Scientist: What is the target?

Colleague: It is the UPF0102 protein A2Y33_03035 from an unclassified Spirochaetota bacterium, or possibly one domain of it. The site spans a helix face and neighboring strand and loop residues, mixing hydrophobic and charged side chains.

Scientist: The target sequence is: MAKSNKAFGDYGEDIAGRYLEGLGYRLLAKNYRNRYGEIDLILLDNGVLVLAEVKIRRNPDDAGLEDTISMTKIKKILKCAEIYLEGNVVEFKEMRIDAVLVLEGSGAQRINHIKDIY

The starting design, a 74-residue minibinder, is: MREKRPVTDEEARRMRARINAVRDRRFGPGAEDEIEELLAELDDLIEEVGDEDYPAIAKFRIRLLALLRRARRR

Structure prediction before any mutation:
């Protein structure tokens, strides 16, 4: 039973990654980090580069998560993605940032996927 | 102290159209120079825009950097 915040976050990223792959997205990287920031998931959706921020919650009453990814975090994600693309050849036409909220309730998983947040 | 300025809808549409035109020409003559000119414009804008407009400008810039890299590899 994983109770640390890091282990629980890694578990959430695994769930979100499988969910998005089930929608047909191609997973390019998971938990990518550099000196400027980190990106939970990097994927390709029909020529769109998707940068996904993942949150996982144990309590459904905390369902307000989708209302905040700070602009500070957005700037870090975008700078981090620029560096990723310097070292990795990816063909894409557009890019977007998505949020994925994973609710890990008793006996049930629920995913709230919000596309193209700013 | 200098205040951050907004990006108008017209500026965004024009920038998007210029980026798309470079892509659609498949890196014909002058594409690298045009990409570099657009990047210089975006570098200036990204220092001037406020938080609300920053993501759009940064995404345009990242797309152009990827296009420039492709143009230089060919």
């Amino acid at each position: 039973m994983a109770k640390s915040n890091k282990a629980f976050g890694d578990y959430g990223e695994d769930i979100a990654g499988r969910y998005l792959e089930g929608l047909g997205y191609r997973l390019l990287a998971k938990n990518y980090r550099n000196r400027y920031g980190e990106i939970d998931l990097i994927l390709l959706d029909n020529g769109v580069l998707v940068l996904a921020e993942v949150k996982i919650r144990r309590n459904p009453d905390d369902a307000g998560l989708e209302d905040t990814i700070s602009m500070t975090k957005i700037k870090k994600i975008l700078k981090c993605a620029e560096i990723y693309l310097e070292g990795n050849v990816v063909e894409f036409k557009e890019m977007r940032i998505d949020a994925v909220l994973v609710l890990e309730g008793s006996g049930a998983q629920r995913i709230n996927h919000i596309k193209d947040i700013y | 102290m200098r205040e951050k300025r907004p990006v108008t809808d017209e500026e965004a549409r024009r920038m998007r159209a210029r980026i798309n035109a470079v892509r659609d020409r498949r890196f014909g003559p002058g594409a690298e120079d045009e990409i570099e000119e657009l990047l210089a414009e975006l570098d200036d804008l990204i220092e001037e825009v406020g938080d609300e407009d920053y993501p759009a400008i940064a995404k345009f810039r990242i797309r152009l950097l990827a296009l420039l890299r492709r143009a230089r590899r060919r």

How do they meet?

Colleague: Mainly through the binder's third helix, which lies across target M71, L78, E82, F92 and M95. All structures and outcomes here are a model's predictions, not measurements. Each trial mutates the best binder so far, called the parent.

Scientist: What comes of Y to R at position 54 and P to V at position 55?

Colleague: Computed binding goes down. Early in the third helix, binder Y54 rests against target K75 and L78, whereas arginine makes no lasting contact. V55 keeps proline's partners, target M71, I74 and Y118, so the lost ring is the likelier cause.

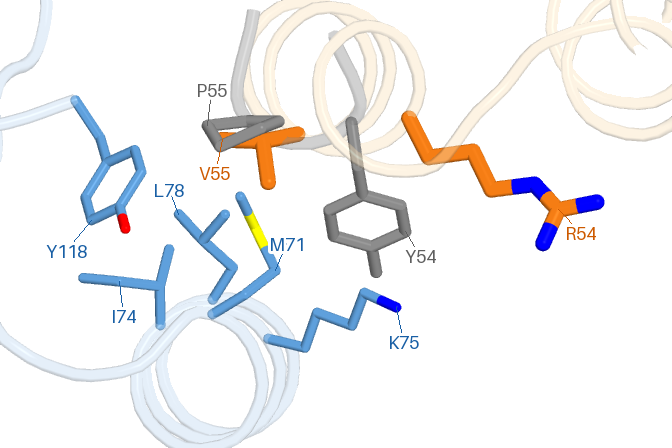
Y54R and P55V near target M71, I74, K75, L78 and Y118, with old side chains gray, new ones orange and target residues blue. Here and below, any dashes link polar atoms that lie close in one sampled model; the discussion ignores those that don't recur across predictions.

Scientist: And L to F at position 65 with R to A at position 69?

Colleague: The modelled interaction gets weaker. Further along that helix, L65 lies against target E82, while R69 hydrogen-bonds to the target's L85 backbone and touches E86. The replacements only graze the target, F65 at E86 and A69 at V89.

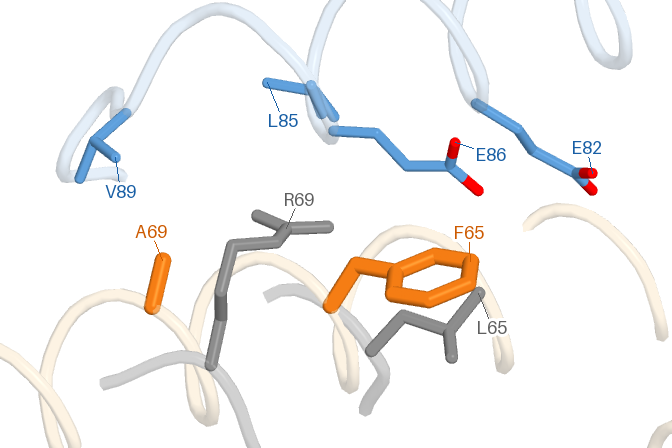
L65F and R69A near target E82, L85, E86 and V89.

Scientist: How about Y to R at position 54 and R to F at position 69?

Colleague: This is a far poorer predicted binder. No reliable placement emerges, so the new contacts are unknown. Giving up both the tyrosine's packing and the arginine's hydrogen bond may loosen both ends of the helix.

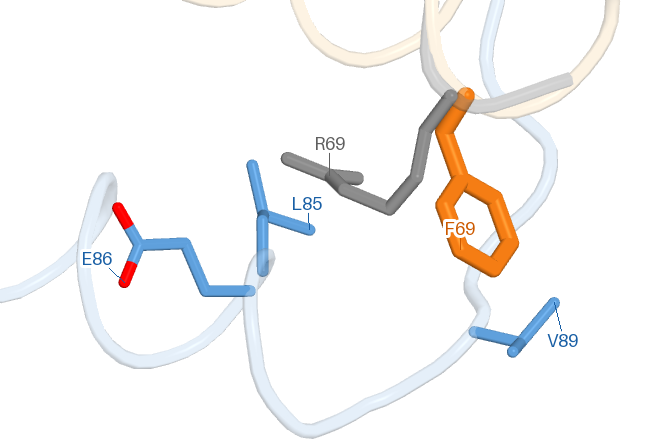
R69F laid onto the parent's pose, near target L85, E86 and V89.

Scientist: What about D to I at position 51 and I to K at position 62?

Colleague: They are predicted to diminish binding. D51, in the loop before the third helix, touches target M71 and pairs with K75; I62, mid-helix, contacts target L78, E82 and M95. The binder now sits differently, with I51 against target D67, T68, I69 and I114, and K62 paired with D116. Losing a salt bridge and putting charge on a largely hydrophobic patch could each explain the move.

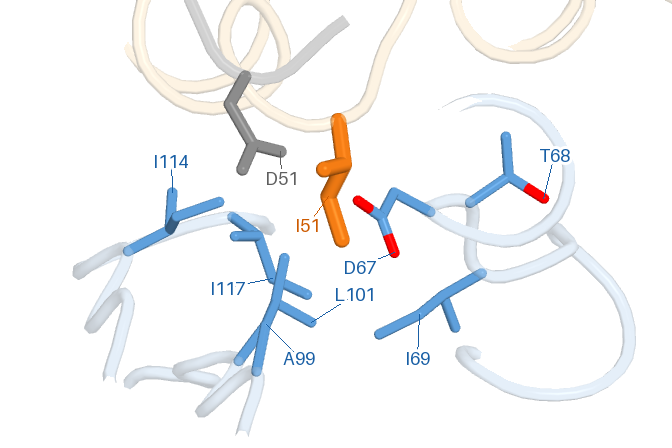
D51I with the parent laid onto the new pose, near target D67, T68, I69 and I114.

Scientist: And P to V at position 55 with R to Y at position 69?

Colleague: Computed binding is essentially unchanged, and the parent stays. V55 keeps target M71 and Y118, exchanging I74 for L78. Y69 lacks arginine's backbone hydrogen bond but lies against target L85 and E86, which may compensate.

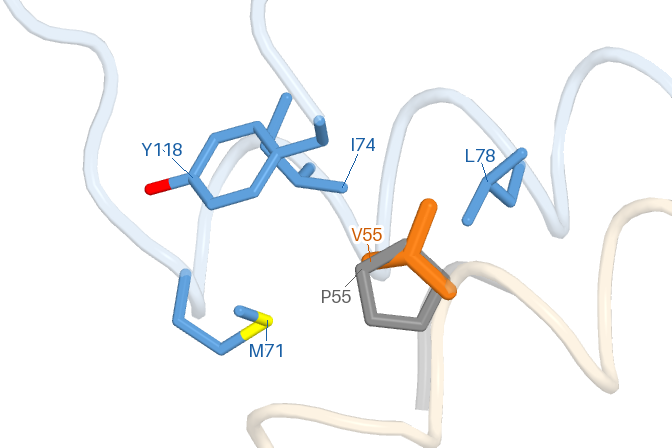
P55V near target M71, I74, L78 and Y118.

Scientist: What happens with Y to R at position 54 and A to I at position 66?

Colleague: The modelled interaction gets much weaker. The binder adopts another pose: position 54 leaves target K75 and L78 for V89, and position 66 leaves F92 for L78. Isoleucine may be too bulky for alanine's place, though the missing tyrosine could also be responsible.

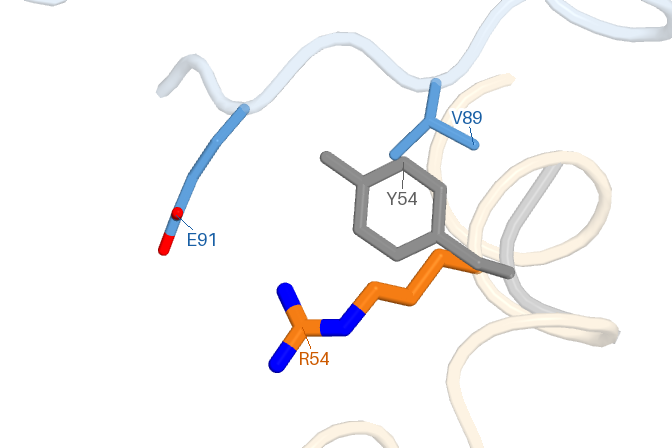
Y54R with the parent laid onto the new pose, near target V89 and E91.

Scientist: What about G to E at position 28 and R to Q at position 74?

Colleague: Computed binding goes up, and this becomes the parent. Neither loop position holds a steady target contact before or after. Elsewhere, binder R23 in the first helix and R26 in the following loop gain salt bridges to target E91, and R23 also meets K93. The effect seems indirect, and the contacts don't reveal which mutation causes it.

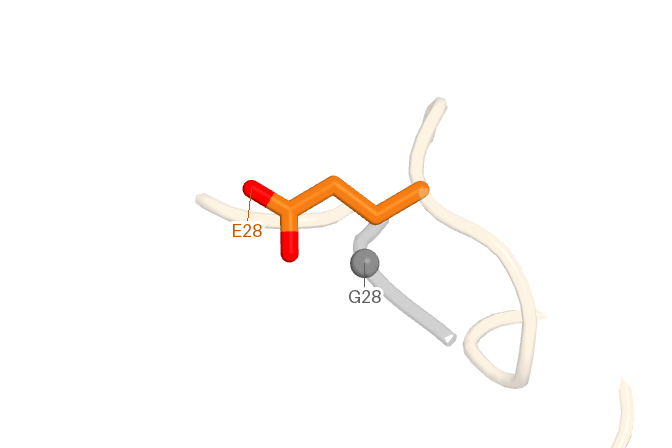
G28E, with no target residue close enough to draw.

Scientist: And Y to R at position 54 with R to Q at position 63?

Colleague: That pair is computed to be strongly unfavorable. Position 54 loses target K75. R63 forms a salt bridge with target E94 and a hydrogen bond to the K93 backbone; neutral glutamine keeps neither, resting against F92 and M95. Binder R23 and K59 also lose their salt bridges, so the cost may be spread widely.

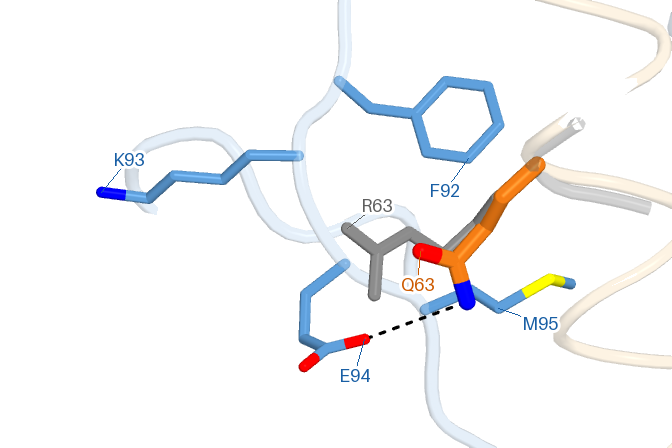
R63Q near target F92, K93, E94 and M95.

Scientist: How do D to W at position 51 and K to F at position 59 fare?

Colleague: Computed binding goes down sharply, and the model finds no convincing pose. In the parent, D51 pairs with target K75, while K59 pairs with D116, touches M95 and hydrogen-bonds to the Y118 backbone. Bulky aromatics cannot form those salt bridges, which may help position the helix.

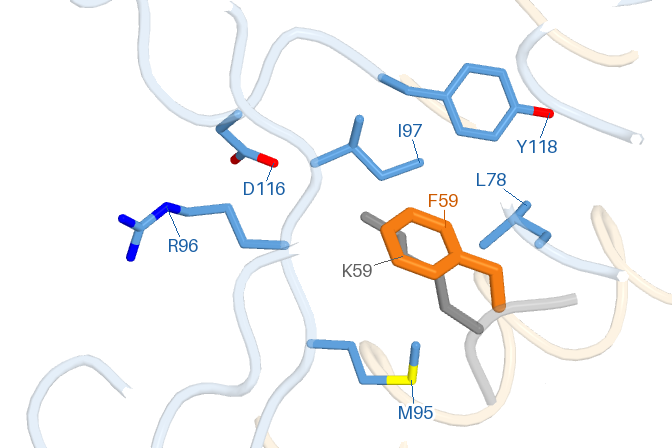
K59F near target M95, D116 and Y118.

Scientist: And P to Y at position 55 with L to H at position 65?

Colleague: The result is a poorer predicted binder. Y55 leaves target M71 but reaches L78 and I97, hydrogen-bonding to D116 and the I97 backbone. H65 loses leucine's contact with target E82, and binder R63 slips off M95. Added contacts at one position need not improve the overall fit.

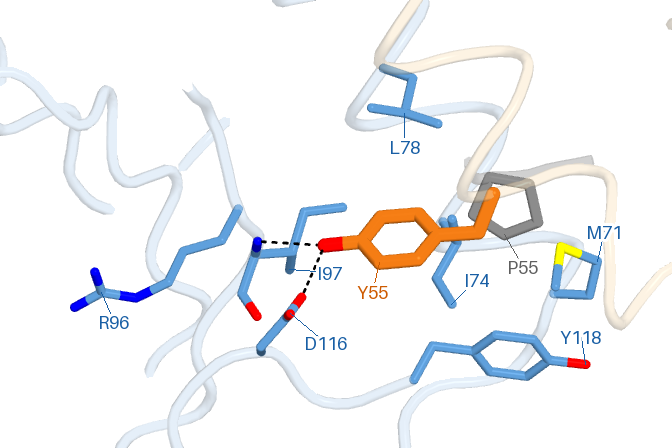
P55Y near target M71, I74, L78, I97, D116 and Y118.

Scientist: What about R to Q at position 26 and R to L at position 70?

Colleague: The modelled interaction gets weaker. Both arginines form salt bridges with target E91. Q26 falls out of contact, L70 merely leans on E91, and binder R23 loses its bridge there too. That glutamate appears to favor positive partners.

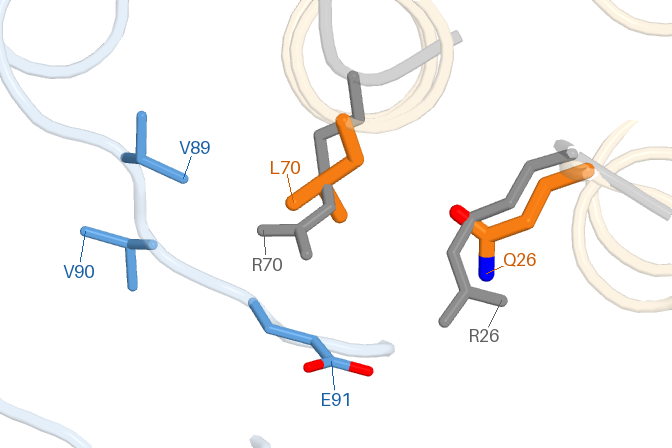
R26Q and R70L near target V89, V90 and E91.

Scientist: And I to A at position 62 with L to A at position 65?

Colleague: Together they are predicted to diminish binding. A62 keeps target M95 but loses L78 and E82, and A65 no longer reaches E82. Binder R23 and R26 also let go of target E91. Alanines probably leave the middle of the interface underfilled.

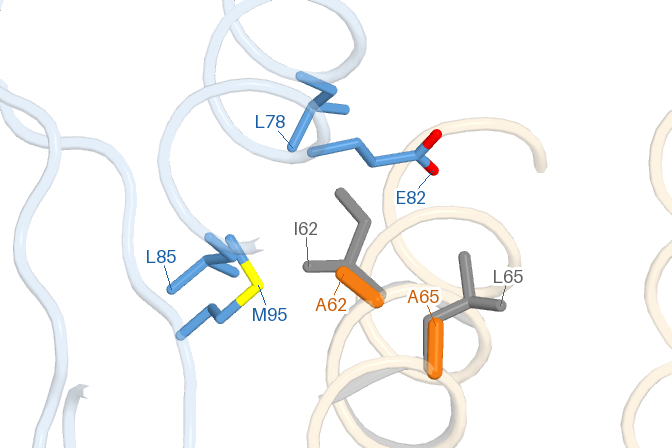
I62A and L65A near target L78, E82, L85 and M95.

Scientist: What do R to Y at position 23 and I to W at position 62 do?

Colleague: Computed binding goes down a long way. Y23 gives up arginine's contacts with target E91, F92 and K93. W62 keeps isoleucine's partners and adds target A81 and L85, but binder L65 loses E82 and R63 loses M95. The large ring may crowd its neighbors away, although position 23 could matter as much.

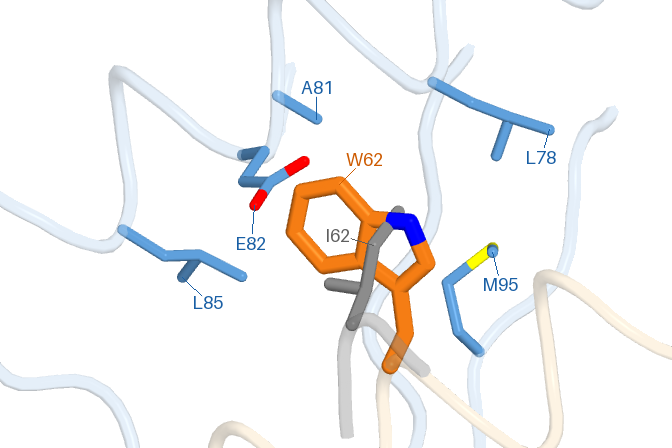
I62W near target L78, A81, E82, L85 and M95.

Scientist: And D to N at position 51 with Y to R at position 54?

Colleague: This is computed to be very unfavorable. N51 leaves target M71 and offers K75 a hydrogen bond in place of a salt bridge. R54 loses K75, and binder K59 loses its bridge to target D116. Removing a negative charge while adding a positive one plausibly suits the target's lysine poorly.

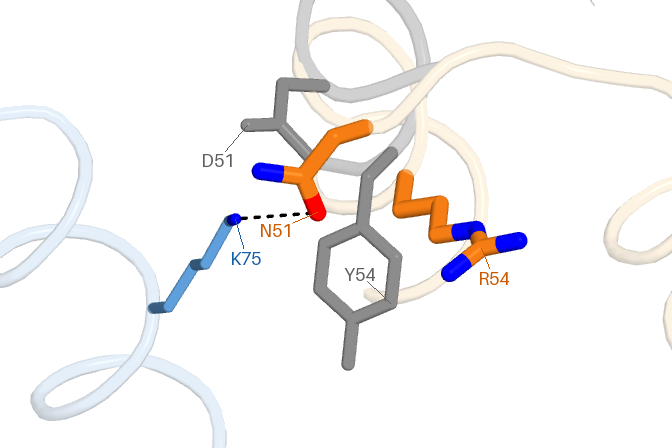
D51N and Y54R with the parent laid onto the new pose, near target K75.

Scientist: What about I to V at position 62 and A to V at position 66?

Colleague: They make a much poorer predicted binder. The shorter V62 loses target L78, and V66 touches L85 instead of F92. Since the earlier alanines at 62 and 65 cost less, I suspect the extra bulk at 66, but neither mutation appears alone.

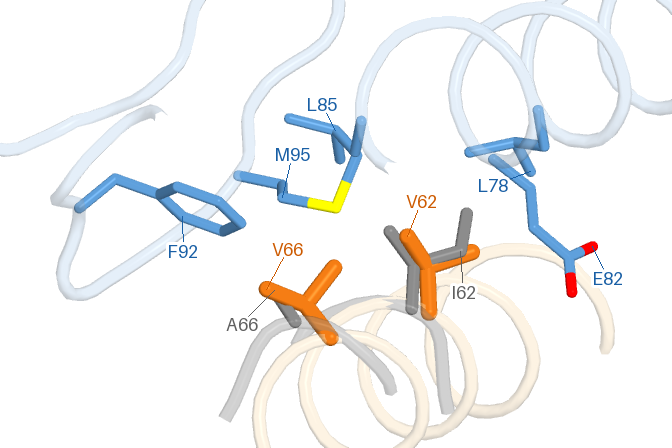
I62V and A66V near target L78, E82, L85, F92 and M95.

Scientist: And R to Y at position 26 with A to K at position 66?

Colleague: The modelled interaction gets far weaker. Y26 loses the salt bridge to target E91, while K66 gains one and still touches F92. Binder R16 and R23 also lose their bridges, to target E94 and E91. The long lysine may disturb how the first helix approaches, or the loss of R26 may.

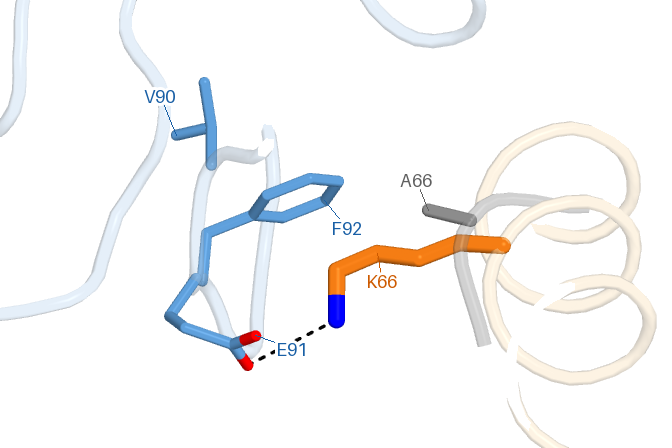
A66K near target V90, E91 and F92.

Scientist: How about P to I at position 55 and R to K at position 70?

Colleague: They are predicted to diminish binding greatly. Yet I55 keeps target M71, I74 and Y118 and adds L78, and K70 still pairs with E91. Binder R63 loses target M95, but the contacts don't explain so large a drop.

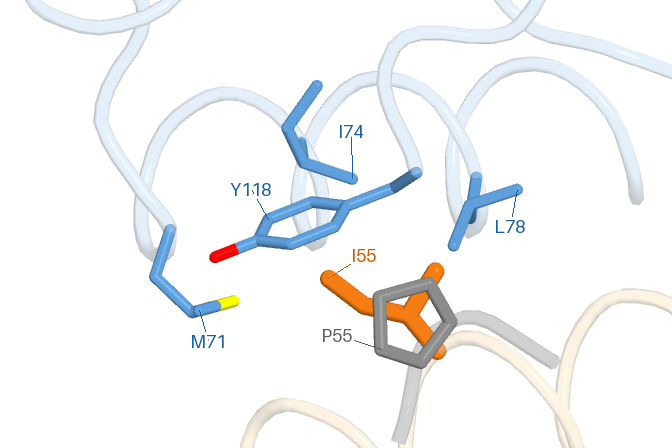
P55I near target M71, I74, L78 and Y118.

Scientist: And Y to E at position 54 with I to W at position 62?

Colleague: Computed binding goes down steeply, with no dependable pose to inspect. Glutamate might seem a natural partner for target K75, but it lacks tyrosine's broad packing surface. Tryptophan may also overfill isoleucine's place between target L78 and M95.

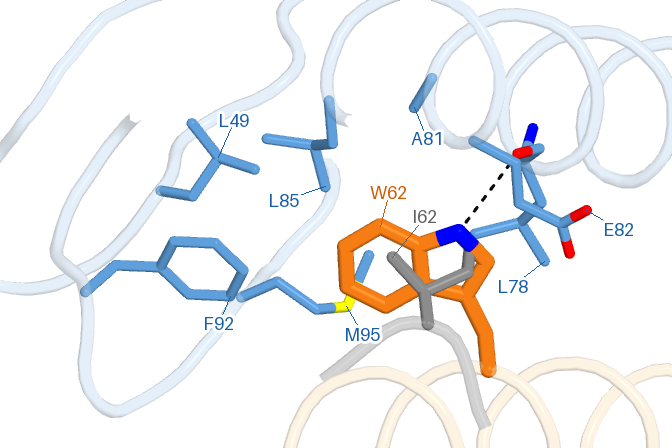
I62W near target L78, A81, E82, L85, F92 and M95.

Scientist: What about R to F at position 23 and A to T at position 56?

Colleague: They are predicted to boost binding, and both are kept. F23 trades arginine's salt bridge to target E91 and backbone hydrogen bond to F92 for packing against F92 and K93. Position 56 has no steady contact as either residue, and binder R69 switches from the target's E86 backbone to a salt bridge with its side chain. A ring suits phenylalanine and lysine's hydrocarbon stem, but Y23 made no such contact alongside W62, and T56 may contribute.

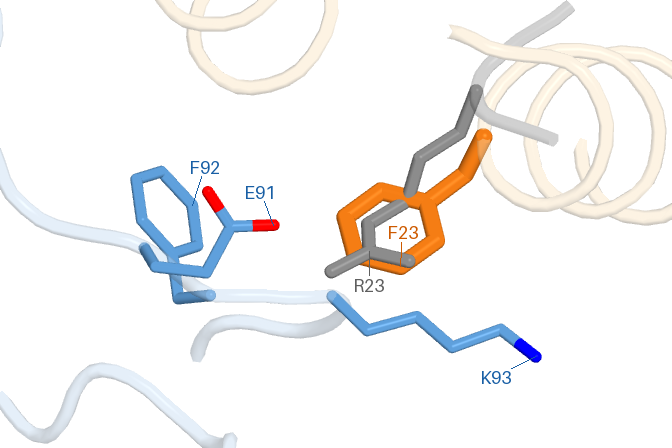
R23F near target E91, F92 and K93.

Scientist: Which design is best overall?

Colleague: That one, carrying R23F, G28E, A56T and R74Q. It is a far better predicted binder than the start, with a confidently modelled interface. Its sequence is: MREKRPVTDEEARRMRARINAVFDRRFEPGAEDEIEELLAELDDLIEEVGDEDYPTIAKFRIRLLALLRRARRQ

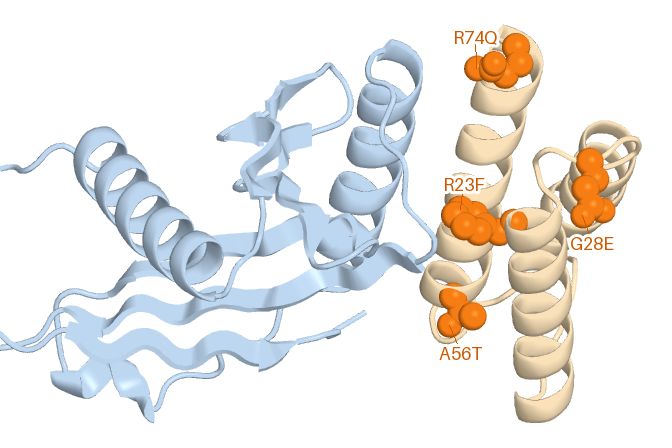
The final complex, with the target pale blue, the binder pale orange and side chains that differ from the start as orange spheres.

Scientist: So what does this target want from a binder?

Colleague: The predictions favor a helix with closely fitted packing: binder Y54 against target K75, compact P55 against M71, I74 and Y118, I62 on L78 and M95, L65 beside E82, and small A66 against F92. Binder F23 adds packing on target F92 and K93 from the first helix.

Around that, they favor complementary charges: binder D51 for target K75, D24 for K93, K59 for D116, R61 for E82, R16 and R63 for E94, R69 for E86, and R26 and R70 for E91. Valine at 55 with tyrosine at 69 appears tolerated.

They disfavor charged replacements for Y54, shrinking, enlarging or charging I62, anything bulkier at 66, and stripping the charged partners from target K75, D116, E94 or E91. Because the mutations come in pairs, each single-position preference remains an inference.